A proline on a loop of the target lay between two side chains of the starting binder, a phenylalanine and a threonine. That target was a sequence from the bacterial dihydrolipoyllysine-residue acetyltransferase component of the pyruvate dehydrogenase complex, and the binder was an 83-residue miniprotein. All structures were computed, and every verdict on binding was a prediction from scoring a modeled interface, with nothing measured.

Target sequence: MMVTVKLPKLGELAEMAVLLEWRCAPGDVVVEGQALAEMETDKVTTDLPSPVAGKVVELLAGIDDEMTVGDPLLRIDTA

Starting binder: MSEKEKRLLAAVLEVASEFYKPKEVYVKIKSSNSAAAILRTEDGEFILIFASVDENENFLPTIAEIEKEDFEKLKKEGFKKIQ

In silico complex, binder last:
Amino acid sequence: MMVTVKLPKLGELAEMAVLLEWRCAPGDVVVEGQALAEMETDKVTTDLPSPVAGKVVELLAGIDDEMTVGDPLLRIDTA
Amino acid sequence: MSEKEKRLLAAVLEVASEFYKPKEVYVKIKSSNSAAAILRTEDGEFILIFASVDENENFLPTIAEIEKEDFEKLKKEGFKKIQ
Repeated sequence: MMVTVKLPKLGELAEMAVLLEWRCAPGDVVVEGQALAEMETDKVTTDLPSPVAGKVVELLAGIDDEMTVGDPLLRIDTA
Repeated sequence: MSEKEKRLLAAVLEVASEFYKPKEVYVKIKSSNSAAAILRTEDGEFILIFASVDENENFLPTIAEIEKEDFEKLKKEGFKKIQ
């Protein structure tokens, strides 16, 4: 199963977020709930949890990218 | 069902209704600290919503787009229909 993880709404006013750091890379095996990325909104940081267990296929955003809700972040193949 | 589990289900259902117009909704408790919903939208999209609670008791939803065949497979993996 191939899933495309998208930026969720991270706060009341958070129509935008900045990708601070990836906590995974293509080829990595992740478990459900594993932190995939560190995101920042309104100077509050939070980890984005994986919605599935699987293998990271590609990262679709870069460090320091400004993103909006619904923007694609990464693809995971859930064998 | 525990109070944390009820809050997790409420979190995924809130995302489903706030951001989508769901036609079919299924939910599952994934662990003591996480829950998921899968839904088919009015526009024909298939969405997976995952919510977990962190050590500060914040509920952090994540959204993924999935394929129809994956939605159908997931329905058979312990999800309960609520809509």

The proline was target Pro51, and its partners were binder Phe50 and Thr62. Nearby, the binder's fourth strand paired with a target strand through backbone hydrogen bonds, joining binder Ile63 to target Lys6 and binder Glu65 to target Thr4. The binder's second helix rested against target Met1.

## Trial 1: T62W

Binder Thr62, on the fourth strand, touched target Leu48 and Pro51 and hydrogen-bonded to the backbone of Pro49. Tryptophan left predicted affinity about the same and was not kept. It reached target Val5, Pro8, Leu48, Pro49 and Pro51, but the hydrogen bond disappeared, as did contacts elsewhere with target Lys9 and Glu32. Gains and losses may have canceled.

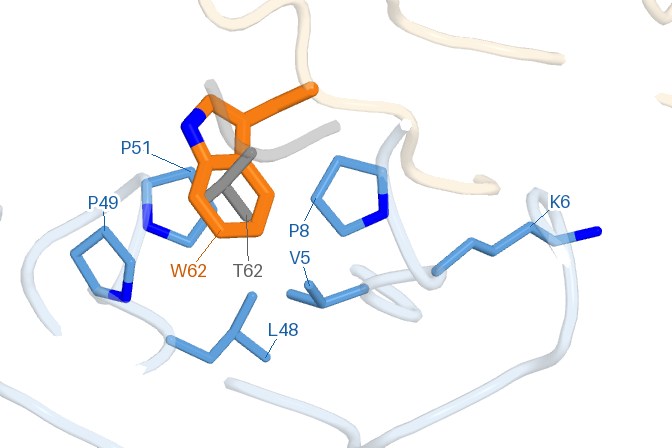
T62W is shown near target Val5, Pro8, Leu48, Pro49 and Pro51, with the old side chain gray, the new one orange and target residues blue. In every panel, a dashed line is a polar contact in that particular model; the text counts only contacts that most of the models share.

## Trial 2: A64K

On the same strand, binder Ala64 only grazed target Val3, Thr4, Val5 and Pro51. With lysine there, the design was predicted to bind far more weakly. The complex could not be modeled with confidence, so the explanation is tentative: a long, charged side chain probably did not fit this close, largely nonpolar space.

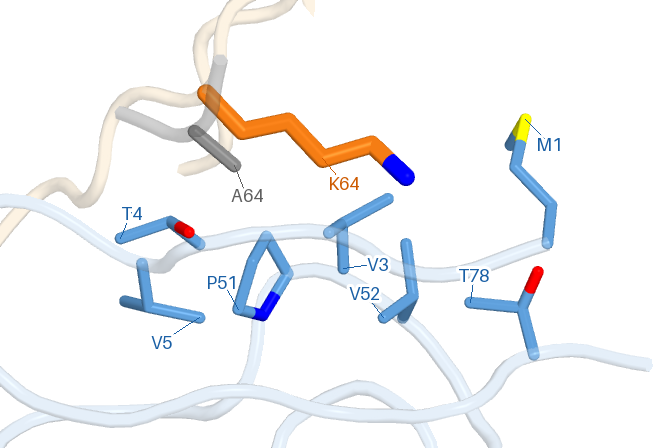
A64K is shown with target Val3, Thr4, Val5 and Pro51.

## Trial 3: K30Y

Binder Lys30, on the first strand, formed a salt bridge with target Glu32. The tyrosine variant was inferior by the score. Its ring still lay against Glu32, which suggests that contact alone could not replace the pairing of opposite charges.

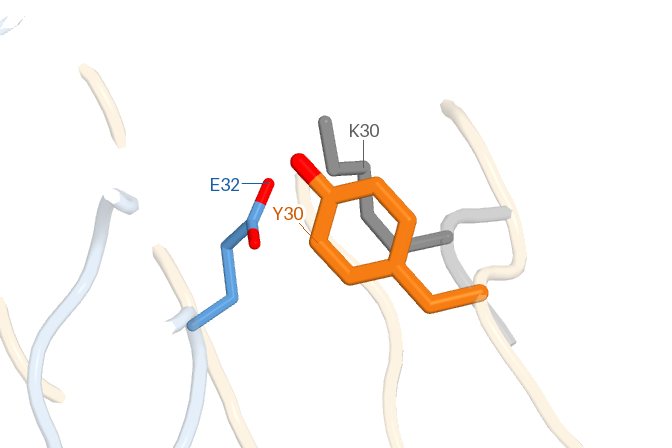
K30Y is shown beside target Glu32.

## Trial 4: A64E

Glutamate was next to replace binder Ala64 at the fringe of target Val3, Thr4, Val5 and Pro51. Predicted affinity was far lower, and no reliable bound arrangement emerged. Since both charges fared badly, the likelier problem was bulk or the burial of any charge.

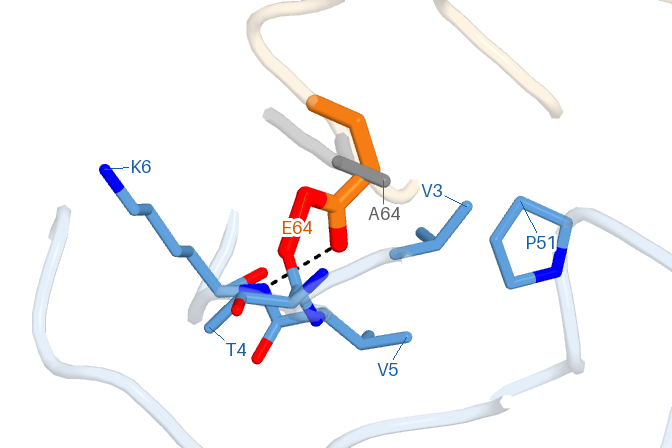
A64E is shown among target Val3, Thr4, Val5, Lys6 and Pro51.

## Trial 5: Y20F

This edit removed the hydroxyl from binder Tyr20, a loop residue without lasting target contact. The score hardly moved, and tyrosine stayed. Phenylalanine did not engage the target either, so the hydroxyl appeared to matter little to the interface.

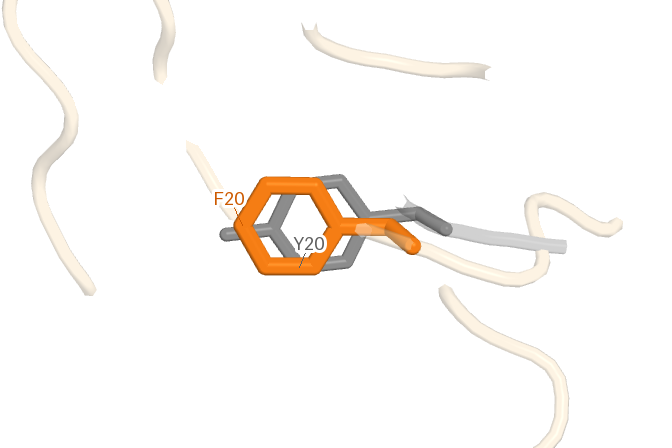
Y20F is shown with no target residue near enough to draw.

## Trial 6: I66D

Binder Ile66, in the loop after the fourth strand, leaned on target Val3. Aspartate was expected to hurt binding. Its placement was too uncertain to assign contacts, but a short, charged side chain would plausibly be a poor partner for a nonpolar valine.

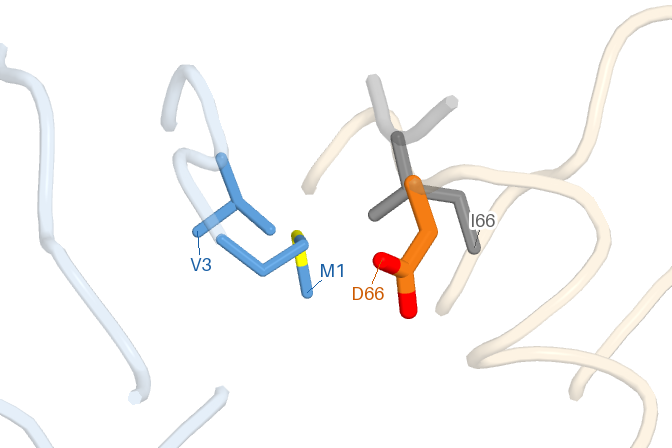
I66D is shown near target Met1 and Val3.

## Trial 7: D70L

Binder Asp70, on the second helix, lay against target Met1. Leucine made the design far superior by the score, and the edit was carried forward. Leu70 touched target Met1 and Thr78, binder Glu69 and Lys73 also met Met1, and binder Glu67 gained a hydrogen bond to the backbone of target Met2. A nonpolar side chain may have helped the helix settle against the target's two chain ends.

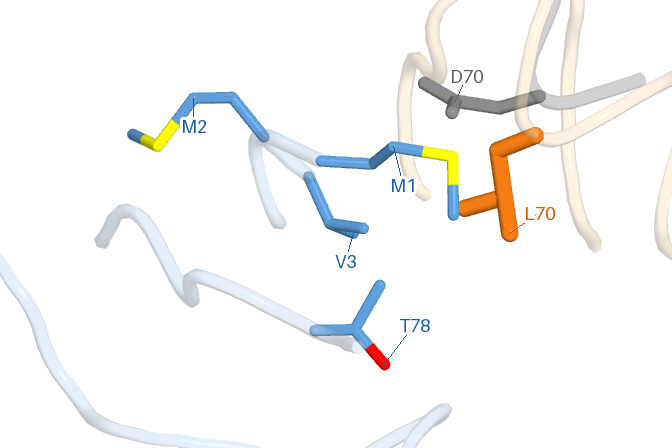
D70L is shown with target Met1, Met2, Val3 and Thr78.

## Trial 8: F19H

In the best design so far, binder Phe19 on the first helix contacted target Lys9 and Val69. Predicted affinity was higher with histidine, which was retained. His19 touched only Lys9, so added contact did not explain the gain. A smaller, more polar ring may have better suited the neighborhood of a charged lysine.

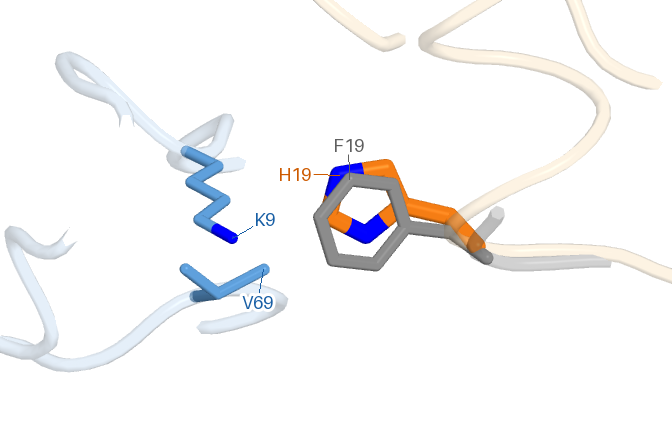
F19H is shown beside target Lys9 and Val69.

## Trial 9: L70D

With His19 in place, binder Leu70, which touched target Met1 and Thr78, was returned to aspartate. The two designs scored about alike, and leucine remained. Asp70 touched only Met1, while binder Glu69 lost target Met1 and binder Leu48 lost target Pro51. In exchange, binder His19 hydrogen-bonded to the backbone of target Lys9, and binder Ile63 gained contact with target Lys6 and Leu7. These shifts may have compensated, and leucine's large earlier advantage appeared to depend on context.

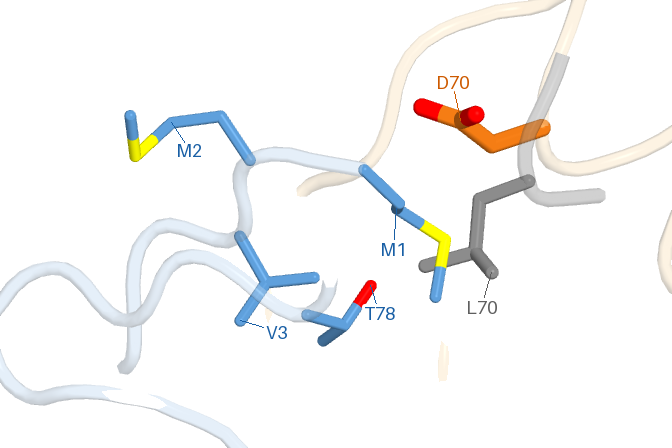
L70D is shown with target Met1, Met2, Val3 and Thr78.

## Trial 10: F50R

Binder Phe50, on the third strand, covered target Glu32, Gly33, Pro49 and Pro51. The arginine variant was predicted to bind more weakly. Arg50 made a salt bridge with Glu32 and still touched Pro51, but left Gly33 and Pro49. Among other shifts, binder Thr62 lost its hydrogen bond to the target. The new charge pair apparently could not make up for removing a flat ring.

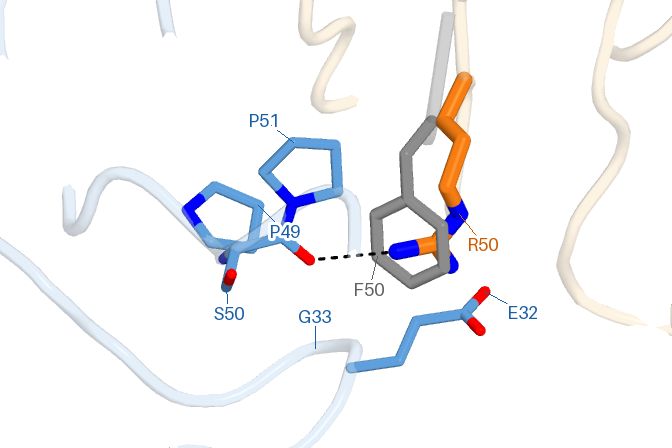
F50R is shown against target Glu32, Gly33, Pro49 and Pro51.

## Trial 11: F50M

Methionine then replaced binder Phe50 over the same patch of target Glu32, Gly33, Pro49 and Pro51. Predicted affinity was lower. Met50 reached only Glu32 and Pro51, and the result suggested that a flexible nonpolar chain was no substitute for a ring here.

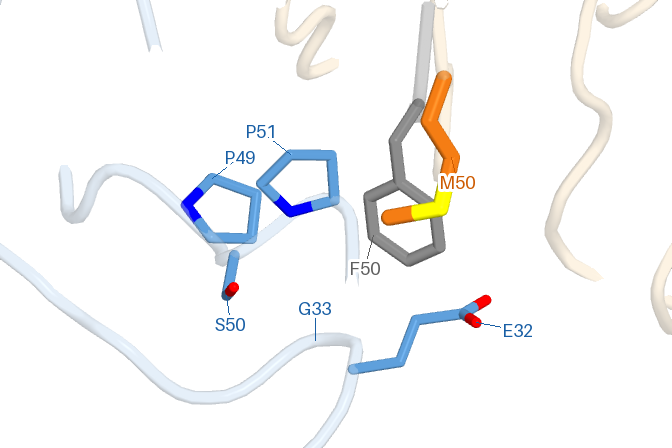
F50M is shown near target Glu32, Gly33, Pro49 and Pro51.

## Trial 12: F50H

Binder Phe50, spanning target Glu32, Gly33 and the two prolines, was changed to histidine. The design was roughly level by the score, so phenylalanine stayed. His50 touched Glu32 and Pro51 and hydrogen-bonded to Glu32. It gave up Gly33 and Pro49 just as methionine had, so its aromatic ring, its hydrogen bond or both may have made the difference.

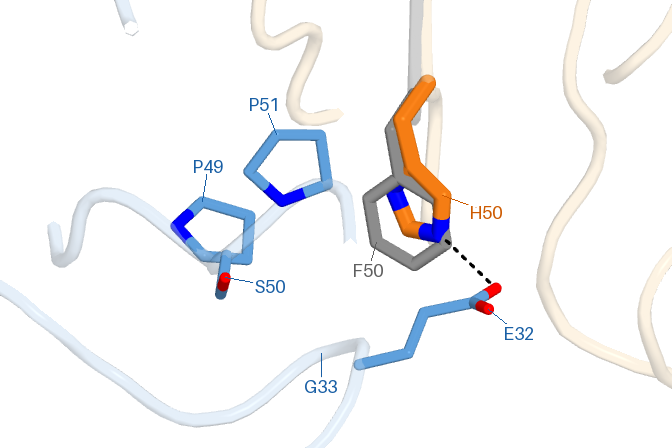
F50H is shown with target Glu32, Gly33, Pro49 and Pro51.

## Trial 13: L48S

The binder's own Leu48, on the third strand, rested on target Pro51. Serine was far inferior by the score. It made no lasting target contact, and binder Leu70 also lost target Thr78. Leucine probably supplied nonpolar cover for the proline and may have supported neighboring parts of the binder.

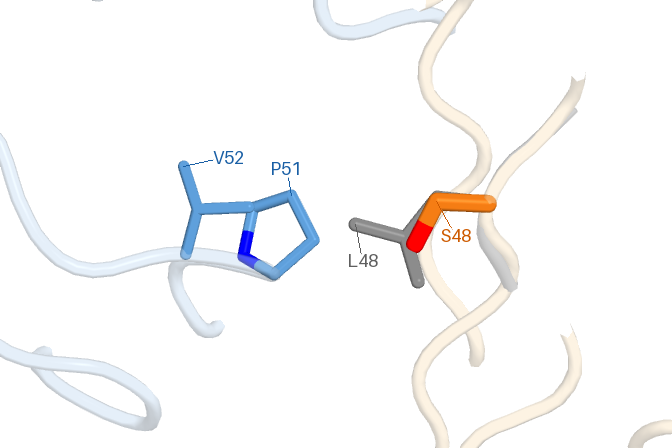
Binder edit L48S is shown beside target Pro51 and Val52.

## Trial 14: V15I

Binder Val15, on the first helix, had no persistent contact with the target. With isoleucine, the design was predicted to bind more tightly and became the best design so far. Ile15 likewise stayed off the target, but binder Pro61 gained target Leu10 and binder Ile63 gained target Lys6 and Leu7, while binder Glu65 lost some contact with Lys6. The effect was presumably indirect, perhaps through internal packing that adjusted the fourth strand.

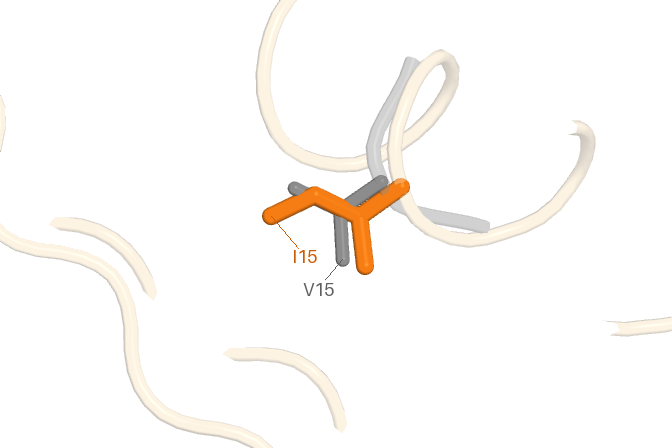
V15I is shown with no target residue close enough to include.

## Trial 15: F50Y

Tyrosine added a hydroxyl to binder Phe50, which lay across target Glu32, Gly33, Pro49 and Pro51. Predicted affinity was essentially unchanged, and the edit was dropped. Tyr50 kept the same partners, consistent with the ring being the useful feature.

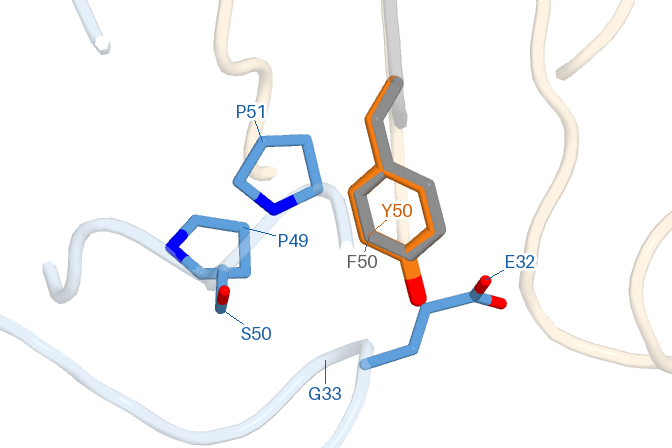
F50Y is shown against target Glu32, Gly33, Pro49 and Pro51.

## Trial 16: S52M

Binder Ser52, on the third strand, just brushed target Pro49. Methionine was expected neither to help nor to hurt and was not adopted. It made fuller contact with Pro49 and reached target Gly33, but the cost of ordering a flexible side chain may have offset that.

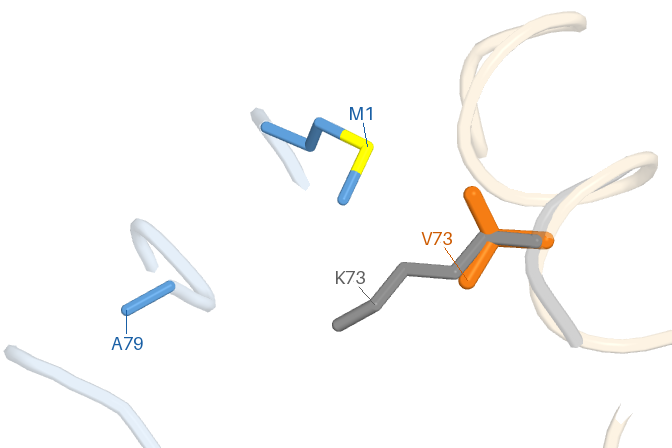
S52M is shown beside target Gly33 and Pro49.

## Trial 17: K73V

Binder Lys73, on the second helix, touched target Met1 and hydrogen-bonded to the backbone of target Ala79. Valine scored about the same and was not retained. It lost the hydrogen bond and scarcely reached Met1, suggesting that lysine's contacts contributed little on balance.

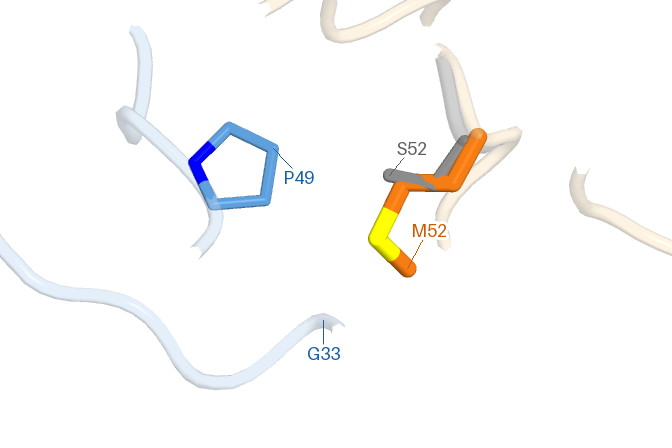
K73V is shown with target Met1 and Ala79.

## Trial 18: K73E

Glutamate reversed the charge of binder Lys73 where it met target Met1 and Ala79. Predicted binding held about steady, and lysine stayed. Glu73 still touched Met1 but lacked the bond to Ala79, so charge seemed unimportant at this position.

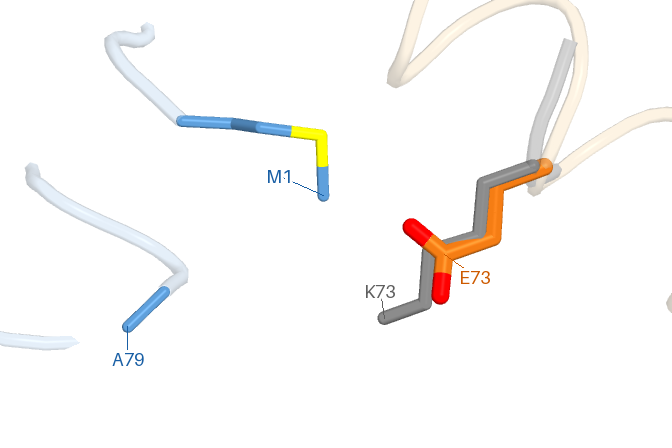
K73E is shown near target Met1 and Ala79.

## The final design and what the target wants

The best design overall came from trial 14 and carried D70L, F19H and V15I. It was far superior to the start by the score, and its interface was modeled with confidence.

Final binder: MSEKEKRLLAAVLEIASEHYKPKEVYVKIKSSNSAAAILRTEDGEFILIFASVDENENFLPTIAEIEKELFEKLKKEGFKKIQ

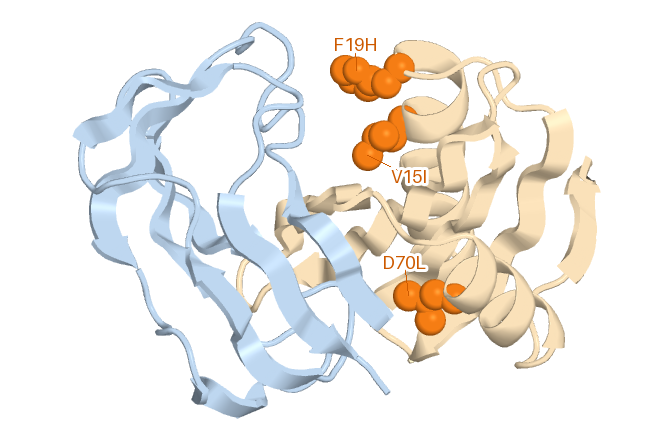
The final complex is shown with the target pale blue, the binder pale orange and the side chains that differ from the start as orange spheres.

The predictions favored a binder that paired its strand with target Thr4 and Lys6 through the backbones of Glu65 and Ile63, with a small alanine at position 64 and nonpolar Ile66 against target Val3. Around target Pro51, they favored binder Leu48 and a ring at position 50, where phenylalanine, tyrosine and histidine scored alike. Binder Thr62 added a hydrogen bond to target Pro49, though tryptophan did about as well. Salt bridges joined binder Lys30 to target Glu32 and binder Glu65 to target Lys6, but only the first was tested by an edit.

Near target Met1, the predictions favored leucine at binder position 70, although its advantage faded once His19 was present. On the first helix, they preferred histidine beside target Lys9 and isoleucine at position 15, while binder positions 20, 52 and 73 tolerated the replacements tried. The changes to avoid, by these predictions, were above all a larger, charged residue at position 64 or a small polar one at 48, followed by aspartate at 66, loss of the positive charge at 30 and loss of the ring at 50.